# Designing an antibody against a VOC domain-containing protein

The starting design is an antibody Fv, modelled with its heavy-chain loops lying across strands of the target and its light chain at an adjoining loop. The target is a VOC domain-containing protein from Bacteroidota, possibly just one domain of it. All structures and binding effects here come from computation, and none has been measured.

Target sequence: MKVNRFITNVCSDHLQRSADFYCELFGLDKSFESDWFMLLQSDHLELGIVKRSHDIVPEKYKHKASGFYLTFVVNNVETVHQKLIKTRYPIVDPPQDTFYGQRRMLITDPDGTLIDISSPVEGFQFE

Starting design: VH: EVQLVESGGGLVQPGGSLRLSCEASEITRLSLPMNWVRQAPGKGLEWVSIIITENLTGYADSVKGRFTISRDNSKNTMYLQMNSLRAEDTAVYYCARWGLKKMQLFWGQGTLVTVSS VL: QSVLTQPPSVSAAPGQKVTISCSGSSSKNDKAYFSWYQQLPGTAPKLLIYDNNDRPSGIPDRFSGSKSGTSATLGITGLQTGDEADYYCGTPGRNSPYFVFGGGTKLTVL

Predicted complex (target, then binder):
Amino acid sequence: MKVNRFITNVCSDHLQRSADFYCELFGLDKSFESDWFMLLQSDHLELGIVKRSHDIVPEKYKHKASGFYLTFVVNNVETVHQKLIKTRYPIVDPPQDTFYGQRRMLITDPDGTLIDISSPVEGFQFE
Amino acid sequence: EVQLVESGGGLVQPGGSLRLSCEASEITRLSLPMNWVRQAPGKGLEWVSIIITENLTGYADSVKGRFTISRDNSKNTMYLQMNSLRAEDTAVYYCARWGLKKMQLFWGQGTLVTVSS
Amino acid sequence: QSVLTQPPSVSAAPGQKVTISCSGSSSKNDKAYFSWYQQLPGTAPKLLIYDNNDRPSGIPDRFSGSKSGTSATLGITGLQTGDEADYYCGTPGRNSPYFVFGGGTKLTVL
């Protein structure tokens, strides 16, 4: 079996605001817009935003996500950090070097989904 | 410039079936949404169907349950399976690619479907 | 379903200006992304204007678009006999149908 496409869908109470958040912060483009679903794309990834209250989401799954988080690897996490400070966006953990060679910042999206924004630490070698 | 070329049109009896194809001249970026639009002789443009992702599709009420849109990205080809055809389905069928960000349409040349006894 | 209303026909002499209206779109917001399509006799439609007032490469600046509230307008100046065509406005839907066209306007250049 071959997987032809993998799309992460964030169920959101704030469809437009969530789509705008990902587009503005990570440079994604809105390739489809509707009242219940936004498809966001770049050259390398796709992200769906689905209205949580819509019937396409089964009732017992109309809750905030848990047990995973999203990682966006960017060229320089400090650039994103400065932008978030200027707009006073809440930061869960400020940029810190990790044991696995990434400088990582943690934030949440408009629905409380955990977001890891990381950039590689120069010169790191993993044993 | 991406070019879209439709094929598979022809003459078919009511109740019959046809499969239309739309081939892109080069790889479409990121599998953008694609549409079928039809134009009956002497009439205006009518949106028929969209494929947003392989499993997210939409249809005009006039064709729901009879038409199925699909896509094979490895061949850069979109399809429209048309079943239970009726005389009112007679039209030129255009494929149309969705423009990034603003959802404007870029058109193919069209293929004629005639449903007649 | 949304209905986009266009006049069935307009006409003017070569060199003159015409406008074609398109009304009835929802004012939801955000943005109605109006686009305009030219269909020359016997040919497929071609994108003429998108995002209300932007021209794709290769479209001359005598074609212009504008939007006011729920209405869009196509303007054509310096009319040429080759502009004789059907013109359609269109906009994406926020729900099915995911794209809606106006009824079309036949432009005659006399």

Binder residues carry H: (heavy) or L: (light), and unprefixed residues belong to the target. Numbering is sequential along each chain. Each variant is made from the template, the best design so far, and compared with it.

## CDR-H1 and its partners

Q: Take proline in place of H:Leu32, glycine in place of H:Pro33 and leucine in place of H:Ile50. The originals respectively graze Ser31 and Gln41, rest on Ser31, and pack against Phe32. Is this a predicted gain-of-binding variant?

A: No, it is predicted to lose heavily. No reliable bound arrangement emerges. Moving a rigid proline and adding a flexible glycine may reshape CDR-H1.

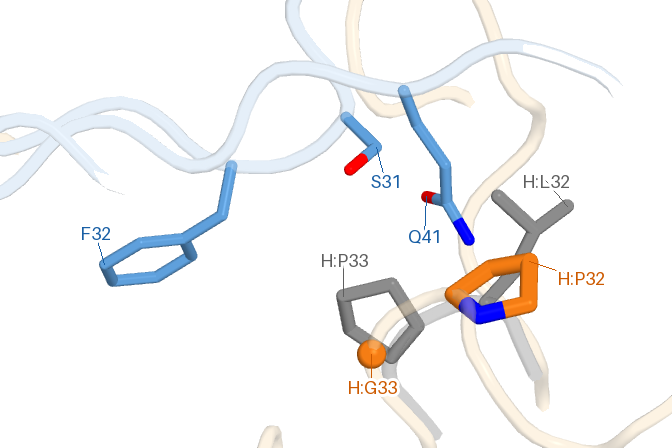
Proline at H:32 and glycine at H:33 near Ser31, Phe32 and Gln41, with old side chains gray, new ones orange and target residues blue. Only one of the repeated predictions is pictured each time, with dashes for its possible hydrogen bonds; some don't hold up in repeat predictions, and the text doesn't count them.

Q: Consider tyrosine in place of both H:Leu30 and L:Asp30, neither in steady contact, and serine in place of L:Tyr33, which packs and hydrogen-bonds with Glu33. Is predicted binding better or worse?

A: Far worse, and the binder's placement is uncertain. Serine may be too short to reach Glu33, though either new ring could also interfere.

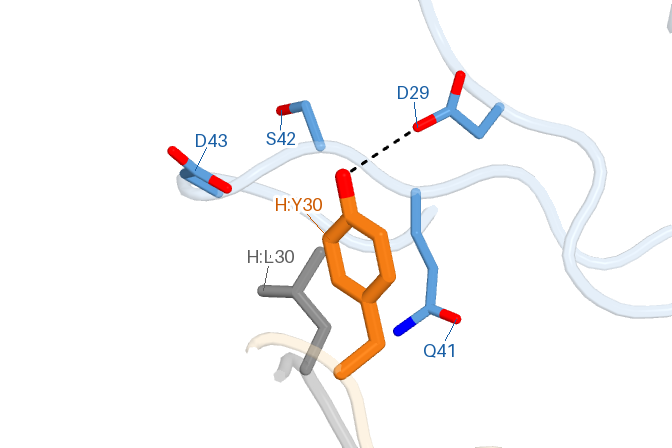
Tyrosine at H:30 near Asp29, Gln41, Ser42 and Asp43.

Q: Suppose the template acquires tyrosine in place of H:Arg29 and H:Thr53, and tryptophan in place of L:Tyr98. The arginine lies against Asp43 and the threonine against Arg5 and Ile7, while L:Tyr98 packs on Phe32 and hydrogen-bonds to Trp36. Which way would predicted binding move?

A: Sharply downward, with no dependable pose. The larger rings at H:53 and L:98 may crowd the interface.

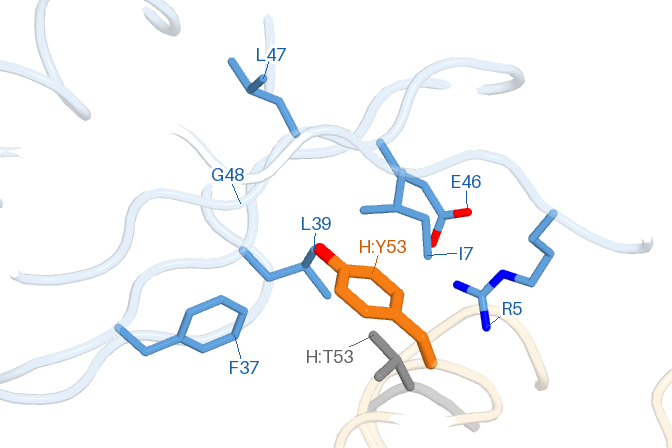
Tyrosine at H:53 near Arg5, Ile7, Phe37 and Leu39.

Q: Try lysine in place of H:Leu30 and H:Ser31, with leucine in place of H:Ile50. H:Leu30 has no lasting contact, H:Ser31 brushes Arg5 and Gln41, and H:Ile50 meets Phe32. Does the prediction favour this or disfavour it?

A: It favours it, and this becomes the template. H:Lys30 forms a salt bridge with Asp29 and lies along Ser42 and Asp43. H:Lys31 hydrogen-bonds to the Asn4 backbone and packs on Arg5 despite their like charges, while its own backbone bonds to Arg5 and Gln41. H:Leu50 keeps the Phe32 contact. Long, charged side chains plausibly reach unused polar partners, though no substitution is tested alone.

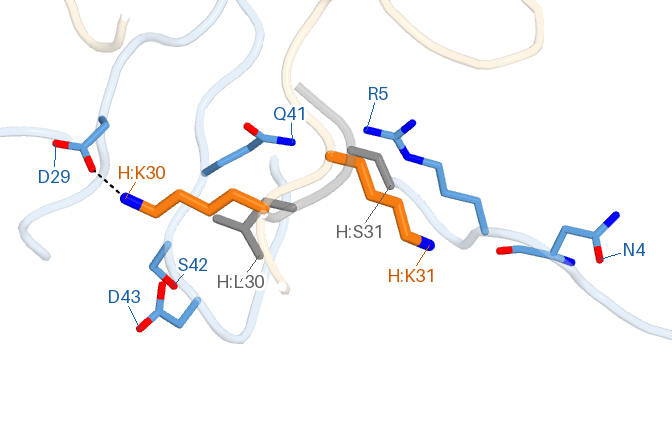
Lysines at H:30 and H:31 near Asn4, Arg5, Asp29, Gln41 and Asp43.

## The strands and the heavy-chain loops

Q: Consider lysine in place of H:Arg29, serine in place of H:Ile52 and asparagine in place of H:Trp98. The originals touch Asp43, Phe32 and the Ser31 backbone, respectively. Do the predictions make this worth synthesizing for tighter binding?

A: No, it probably binds far worse, and the model cannot place it reliably. Small polar groups may leave the hydrophobic surface around Phe32 poorly covered.

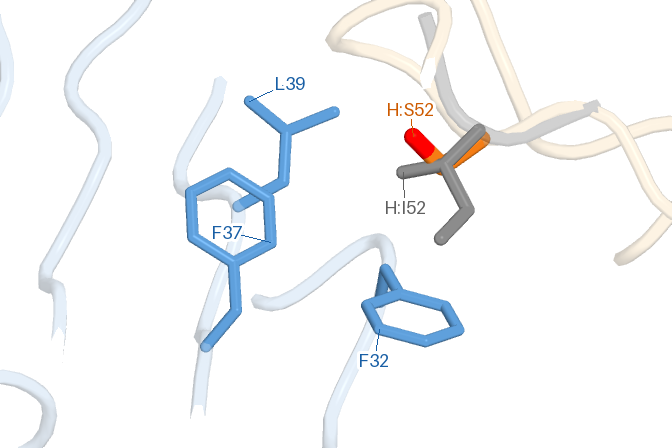
Serine at H:52, overlaid on the template's pose, near Phe32, Phe37 and Leu39.

Q: Take serine in place of H:Lys31, tyrosine in place of H:Glu54 and phenylalanine in place of L:Arg94. H:Lys31 bonds to Asn4, Arg5 and Gln41, H:Glu54 pairs with Arg5, and L:Arg94 grips Glu33, Ser34 and Asp35. Is this a predicted upgrade?

A: No, it is a large downgrade, without a trustworthy pose. Neutral replacements cannot keep the salt bridges, a likely cost.

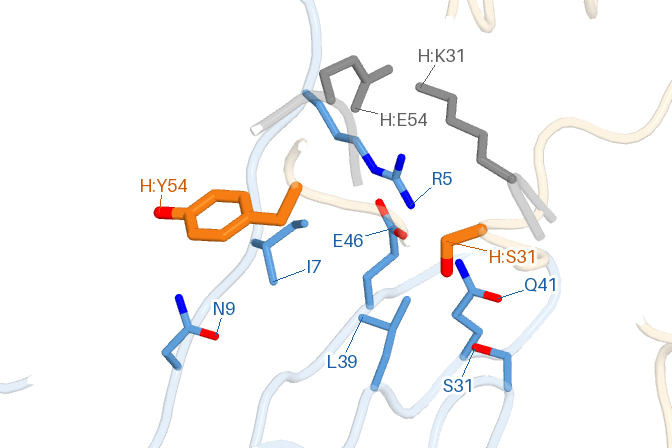
Serine at H:31 and tyrosine at H:54, overlaid on the template's pose, near Arg5, Ile7 and Gln41.

Q: Try phenylalanine in place of H:Leu32, which grazes Ser31 and Gln41, and isoleucine in place of H:Leu100, which skims Asp29 and Lys30. Should we expect a gain of binding?

A: No, a large loss is predicted, and no clear complex forms. Such light contacts do not explain it; the new shapes may disturb the loops themselves.

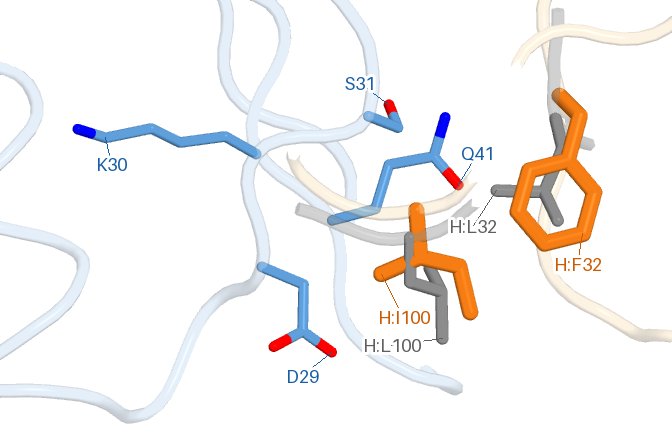
Isoleucine at H:100 and phenylalanine at H:32 near Asp29, Lys30, Ser31 and Gln41.

Q: Take phenylalanine in place of H:Trp98, which hydrogen-bonds to the Ser31 backbone, and glycine in place of H:Leu100, which skims Asp29 and Lys30. Does this leave predicted binding better or worse?

A: Better, and this becomes the template. Both new residues touch the target only lightly, and the tryptophan's hydrogen bond goes, as do H:Arg29's packing on Asp43 and L:Arg94's salt bridge to Glu33. However, H:Ile52 now also reaches Phe37 and Leu39, and L:Tyr98 reaches Ser34. A slimmer CDR-H3 may let neighbouring loops settle closer.

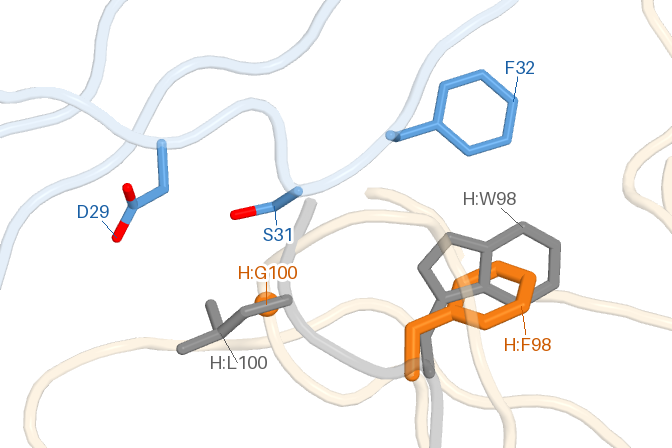
Glycine at H:100 and phenylalanine at H:98 near Asp29, Ser31 and Phe32.

Q: Suppose we put asparagine in place of H:Arg29, arginine in place of H:Lys30 and methionine in place of L:Tyr98. H:Arg29 grazes Asp43 and His44, H:Lys30 pairs with Asp29, and L:Tyr98 contacts Phe32, Ser34 and Trp36. Where would predicted binding go?

A: Downward, most likely. H:Asn29 packs on Asp43 and H:Arg30 bridges both Asp29 and Asp43, but L:Met98 holds no steady contact. Light-chain hydrogen bonds to Ser34 and Asp35 also go, along with H:Ile52's contact with Leu39. These losses seem to outweigh the extra salt bridge.

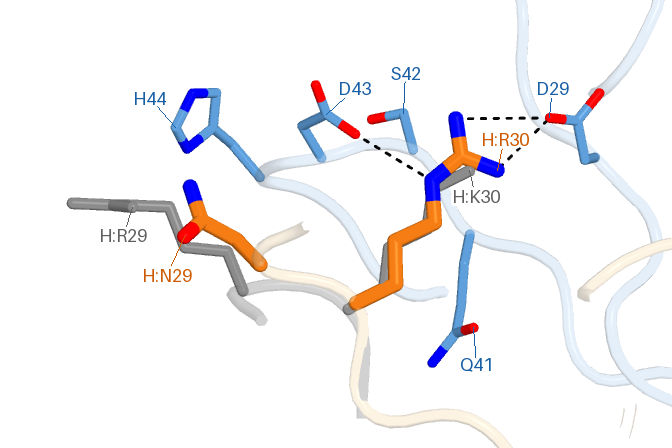
Arginine at H:30 and asparagine at H:29 near Asp29, Asp43 and His44.

Q: Consider threonine in place of H:Ile52, which covers Phe32, Phe37 and Leu39, and asparagine in place of H:Thr53, which rests on Arg5 and Ile7. Is this expected to favour binding?

A: It strongly disfavours predicted binding, leaving the pose unresolved. Both side chains become more polar, which probably suits this hydrophobic patch poorly.

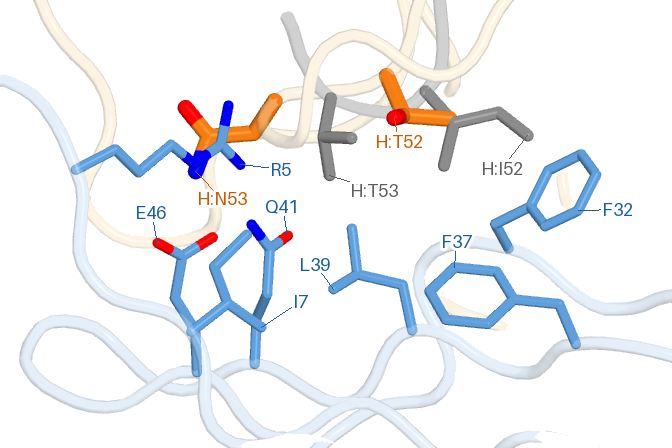
Threonine at H:52 and asparagine at H:53, overlaid on the template's pose, near Arg5, Ile7, Phe32, Phe37 and Leu39.

Q: Take glutamate in place of H:Lys31, glutamine in place of H:Leu32 and leucine in place of H:Ile52. The originals respectively bond to Asn4, Arg5 and Gln41, graze Ser31 and Gln41, and cover the Phe32 patch. Is this worth making for tighter predicted binding?

A: No, it probably binds far worse. H:Glu31 loses the Asn4 bond and forms no salt bridge with Arg5, while H:Gln32 remains peripheral. H:Leu52 gains a backbone bond to Arg5 but misses Leu39, and contacts with Ser34 and Trp36 are lost elsewhere. Shape may matter at H:52 as well as hydrophobicity.

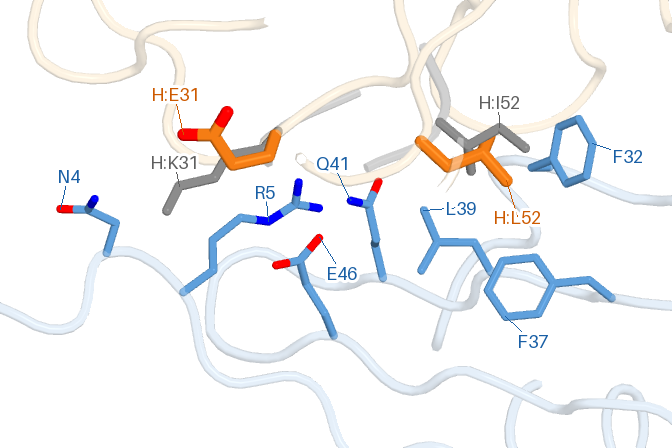
Leucine at H:52 and glutamate at H:31 near Asn4, Arg5, Phe32, Phe37 and Leu39.

## The Asp35 loop and the wider interface

Q: Try leucine in place of H:Gly100, which skims Asp29 through Ser31, and isoleucine in place of L:Arg94, which hydrogen-bonds to the Ser34 and Asp35 backbones and salt-bridges Asp35. Is this a predicted upgrade?

A: No, it is a steep downgrade. H:Leu100 only brushes Lys30, and L:Ile94 only brushes Asp35. H:Ile52 loses Leu39, and L:Tyr98 loses Ser34. An uncharged side chain probably serves the acidic loop poorly, though the restored leucine may contribute.

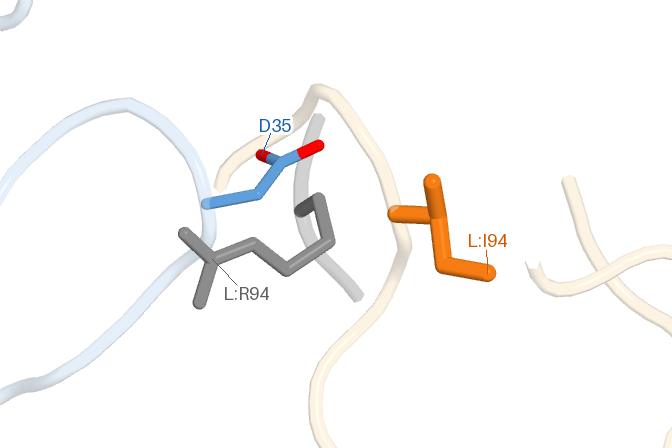
Isoleucine at L:94 beside Asp35, with the template overlaid on the variant's pose.

Q: Consider alanine in place of H:Glu54, tyrosine in place of H:Lys102 and arginine in place of H:Met103. The glutamate pairs with Arg5, the lysine has no steady partner, and the methionine packs on Phe32 and Glu33. Is a gain of binding predicted?

A: No, a large loss is, with no convincing placement. Removing a salt bridge and putting charge against Phe32 could both hurt.

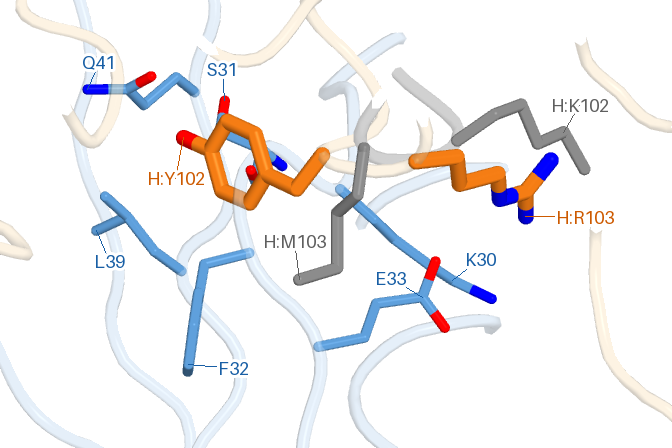
Tyrosine at H:102 and arginine at H:103, overlaid on the template's pose, near Lys30, Ser31, Phe32 and Glu33.

Q: Take leucine in place of H:Gly100, phenylalanine in place of L:Tyr33 and tyrosine in place of L:Arg94. The glycine skims Asp29 through Ser31, L:Tyr33 bonds to Glu33, and L:Arg94 holds Ser34 and Asp35. Is predicted binding better or worse?

A: Far worse. H:Leu100 makes little contact, while L:Phe33 and L:Tyr94 pack on Glu33 and Asp35 without bonding to them. L:Asn95 also loses its Asp35 hydrogen bond. Packing alone seems insufficient for these carboxylates.

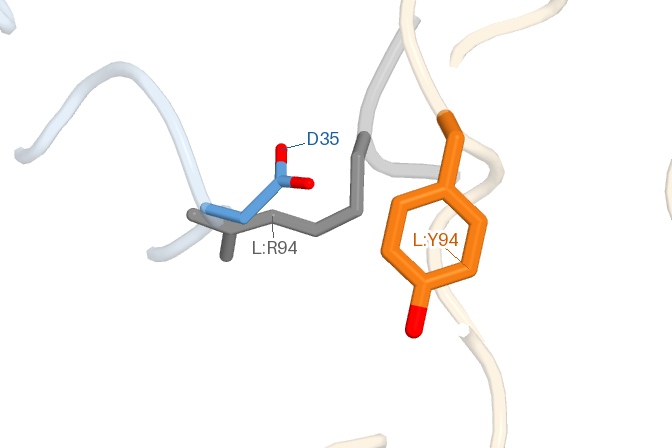
Tyrosine at L:94 beside Asp35, with the template overlaid on the variant's pose.

Q: Suppose the template acquires arginine in place of H:Lys31 and L:Tyr98, and histidine in place of H:Leu32. H:Lys31 bonds to Asn4, Arg5 and Gln41, L:Tyr98 contacts Phe32, Ser34 and Trp36, and H:Leu32 grazes Ser31 and Gln41. Which way would predicted binding move?

A: Far downward. H:Arg31 gains a salt bridge to Glu46 but loses Asn4, and H:His32 just grazes Gln41. L:Arg98 finds no steady partner, and L:Arg94 loses its backbone bonds. As with methionine earlier, replacing the tyrosine may loosen CDR-L3.

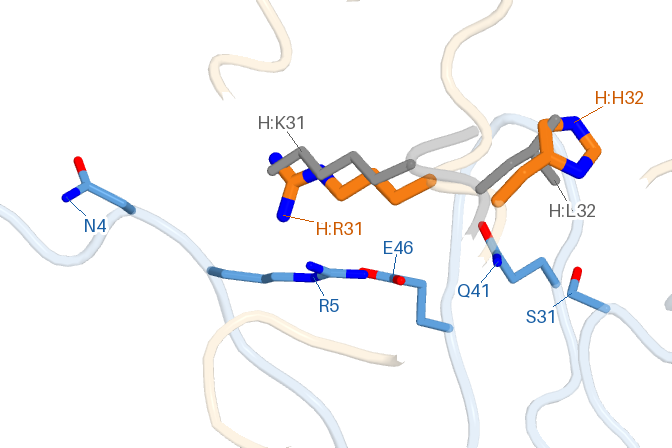
Arginine at H:31 and histidine at H:32 near Asn4, Arg5, Gln41 and Glu46.

Q: Try leucine in place of H:Gly100, lightly touching Asp29 through Ser31, and lysine in place of L:Arg94, bonded to Ser34 and Asp35. Does the prediction favour this or disfavour it?

A: It strongly disfavours it. H:Leu100 stays peripheral, and L:Lys94 merely grazes Asp35 despite its charge. L:Asn95 loses Asp35, H:Lys101 loses Asp29 and H:Ile52 loses Leu39. Arginine's branched hydrogen-bonding tip may matter, but its effect cannot be separated from the leucine's.

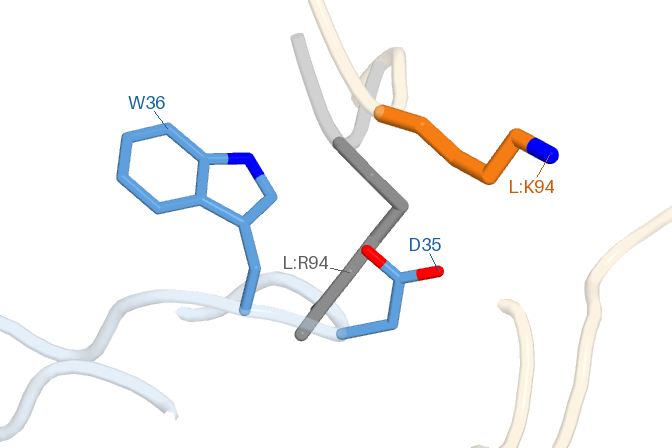
Lysine at L:94 near Asp35 and Trp36, with the template overlaid on the variant's pose.

## What the target asks of a binder

The best design carries H:Lys30, H:Lys31, H:Leu50, H:Phe98 and H:Gly100. It is predicted to bind far better than the start, with moderate confidence in its modelled interface.

Final design: VH: EVQLVESGGGLVQPGGSLRLSCEASEITRKKLPMNWVRQAPGKGLEWVSLIITENLTGYADSVKGRFTISRDNSKNTMYLQMNSLRAEDTAVYYCARFGGKKMQLFWGQGTLVTVSS VL: QSVLTQPPSVSAAPGQKVTISCSGSSSKNDKAYFSWYQQLPGTAPKLLIYDNNDRPSGIPDRFSGSKSGTSATLGITGLQTGDEADYYCGTPGRNSPYFVFGGGTKLTVL

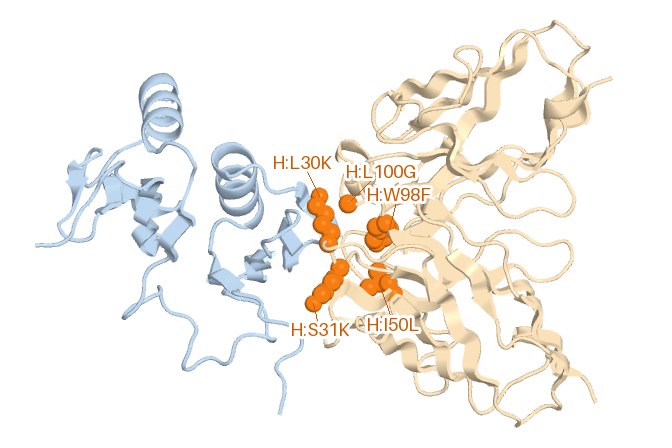
The final complex, with the target pale blue, the binder pale orange and side chains that differ from the start as orange spheres.

Since substitutions always come in groups, preferences at single positions are inferences. The predictions favour hydrophobic cover for Phe32, Trp36, Phe37 and Leu39, shared among H:Ile52, H:Leu56, H:Met103 and L:Tyr98. Around it they favour polar partners: H:Lys30 for Asp29, H:Lys31 for the Asn4 backbone, H:Glu54 for Arg5, L:Tyr33 for Glu33, and L:Arg94 with L:Lys28 and L:Asn95 for Asp35. They also favour compact H:Thr53 against Ile7 and a slim CDR-H3 with phenylalanine at H:98 and glycine at H:100.

They argue against polar residues at H:52, neutral groups where salt bridges stand, and replacing H:Leu32, L:Arg94 or L:Tyr98, even with similar side chains.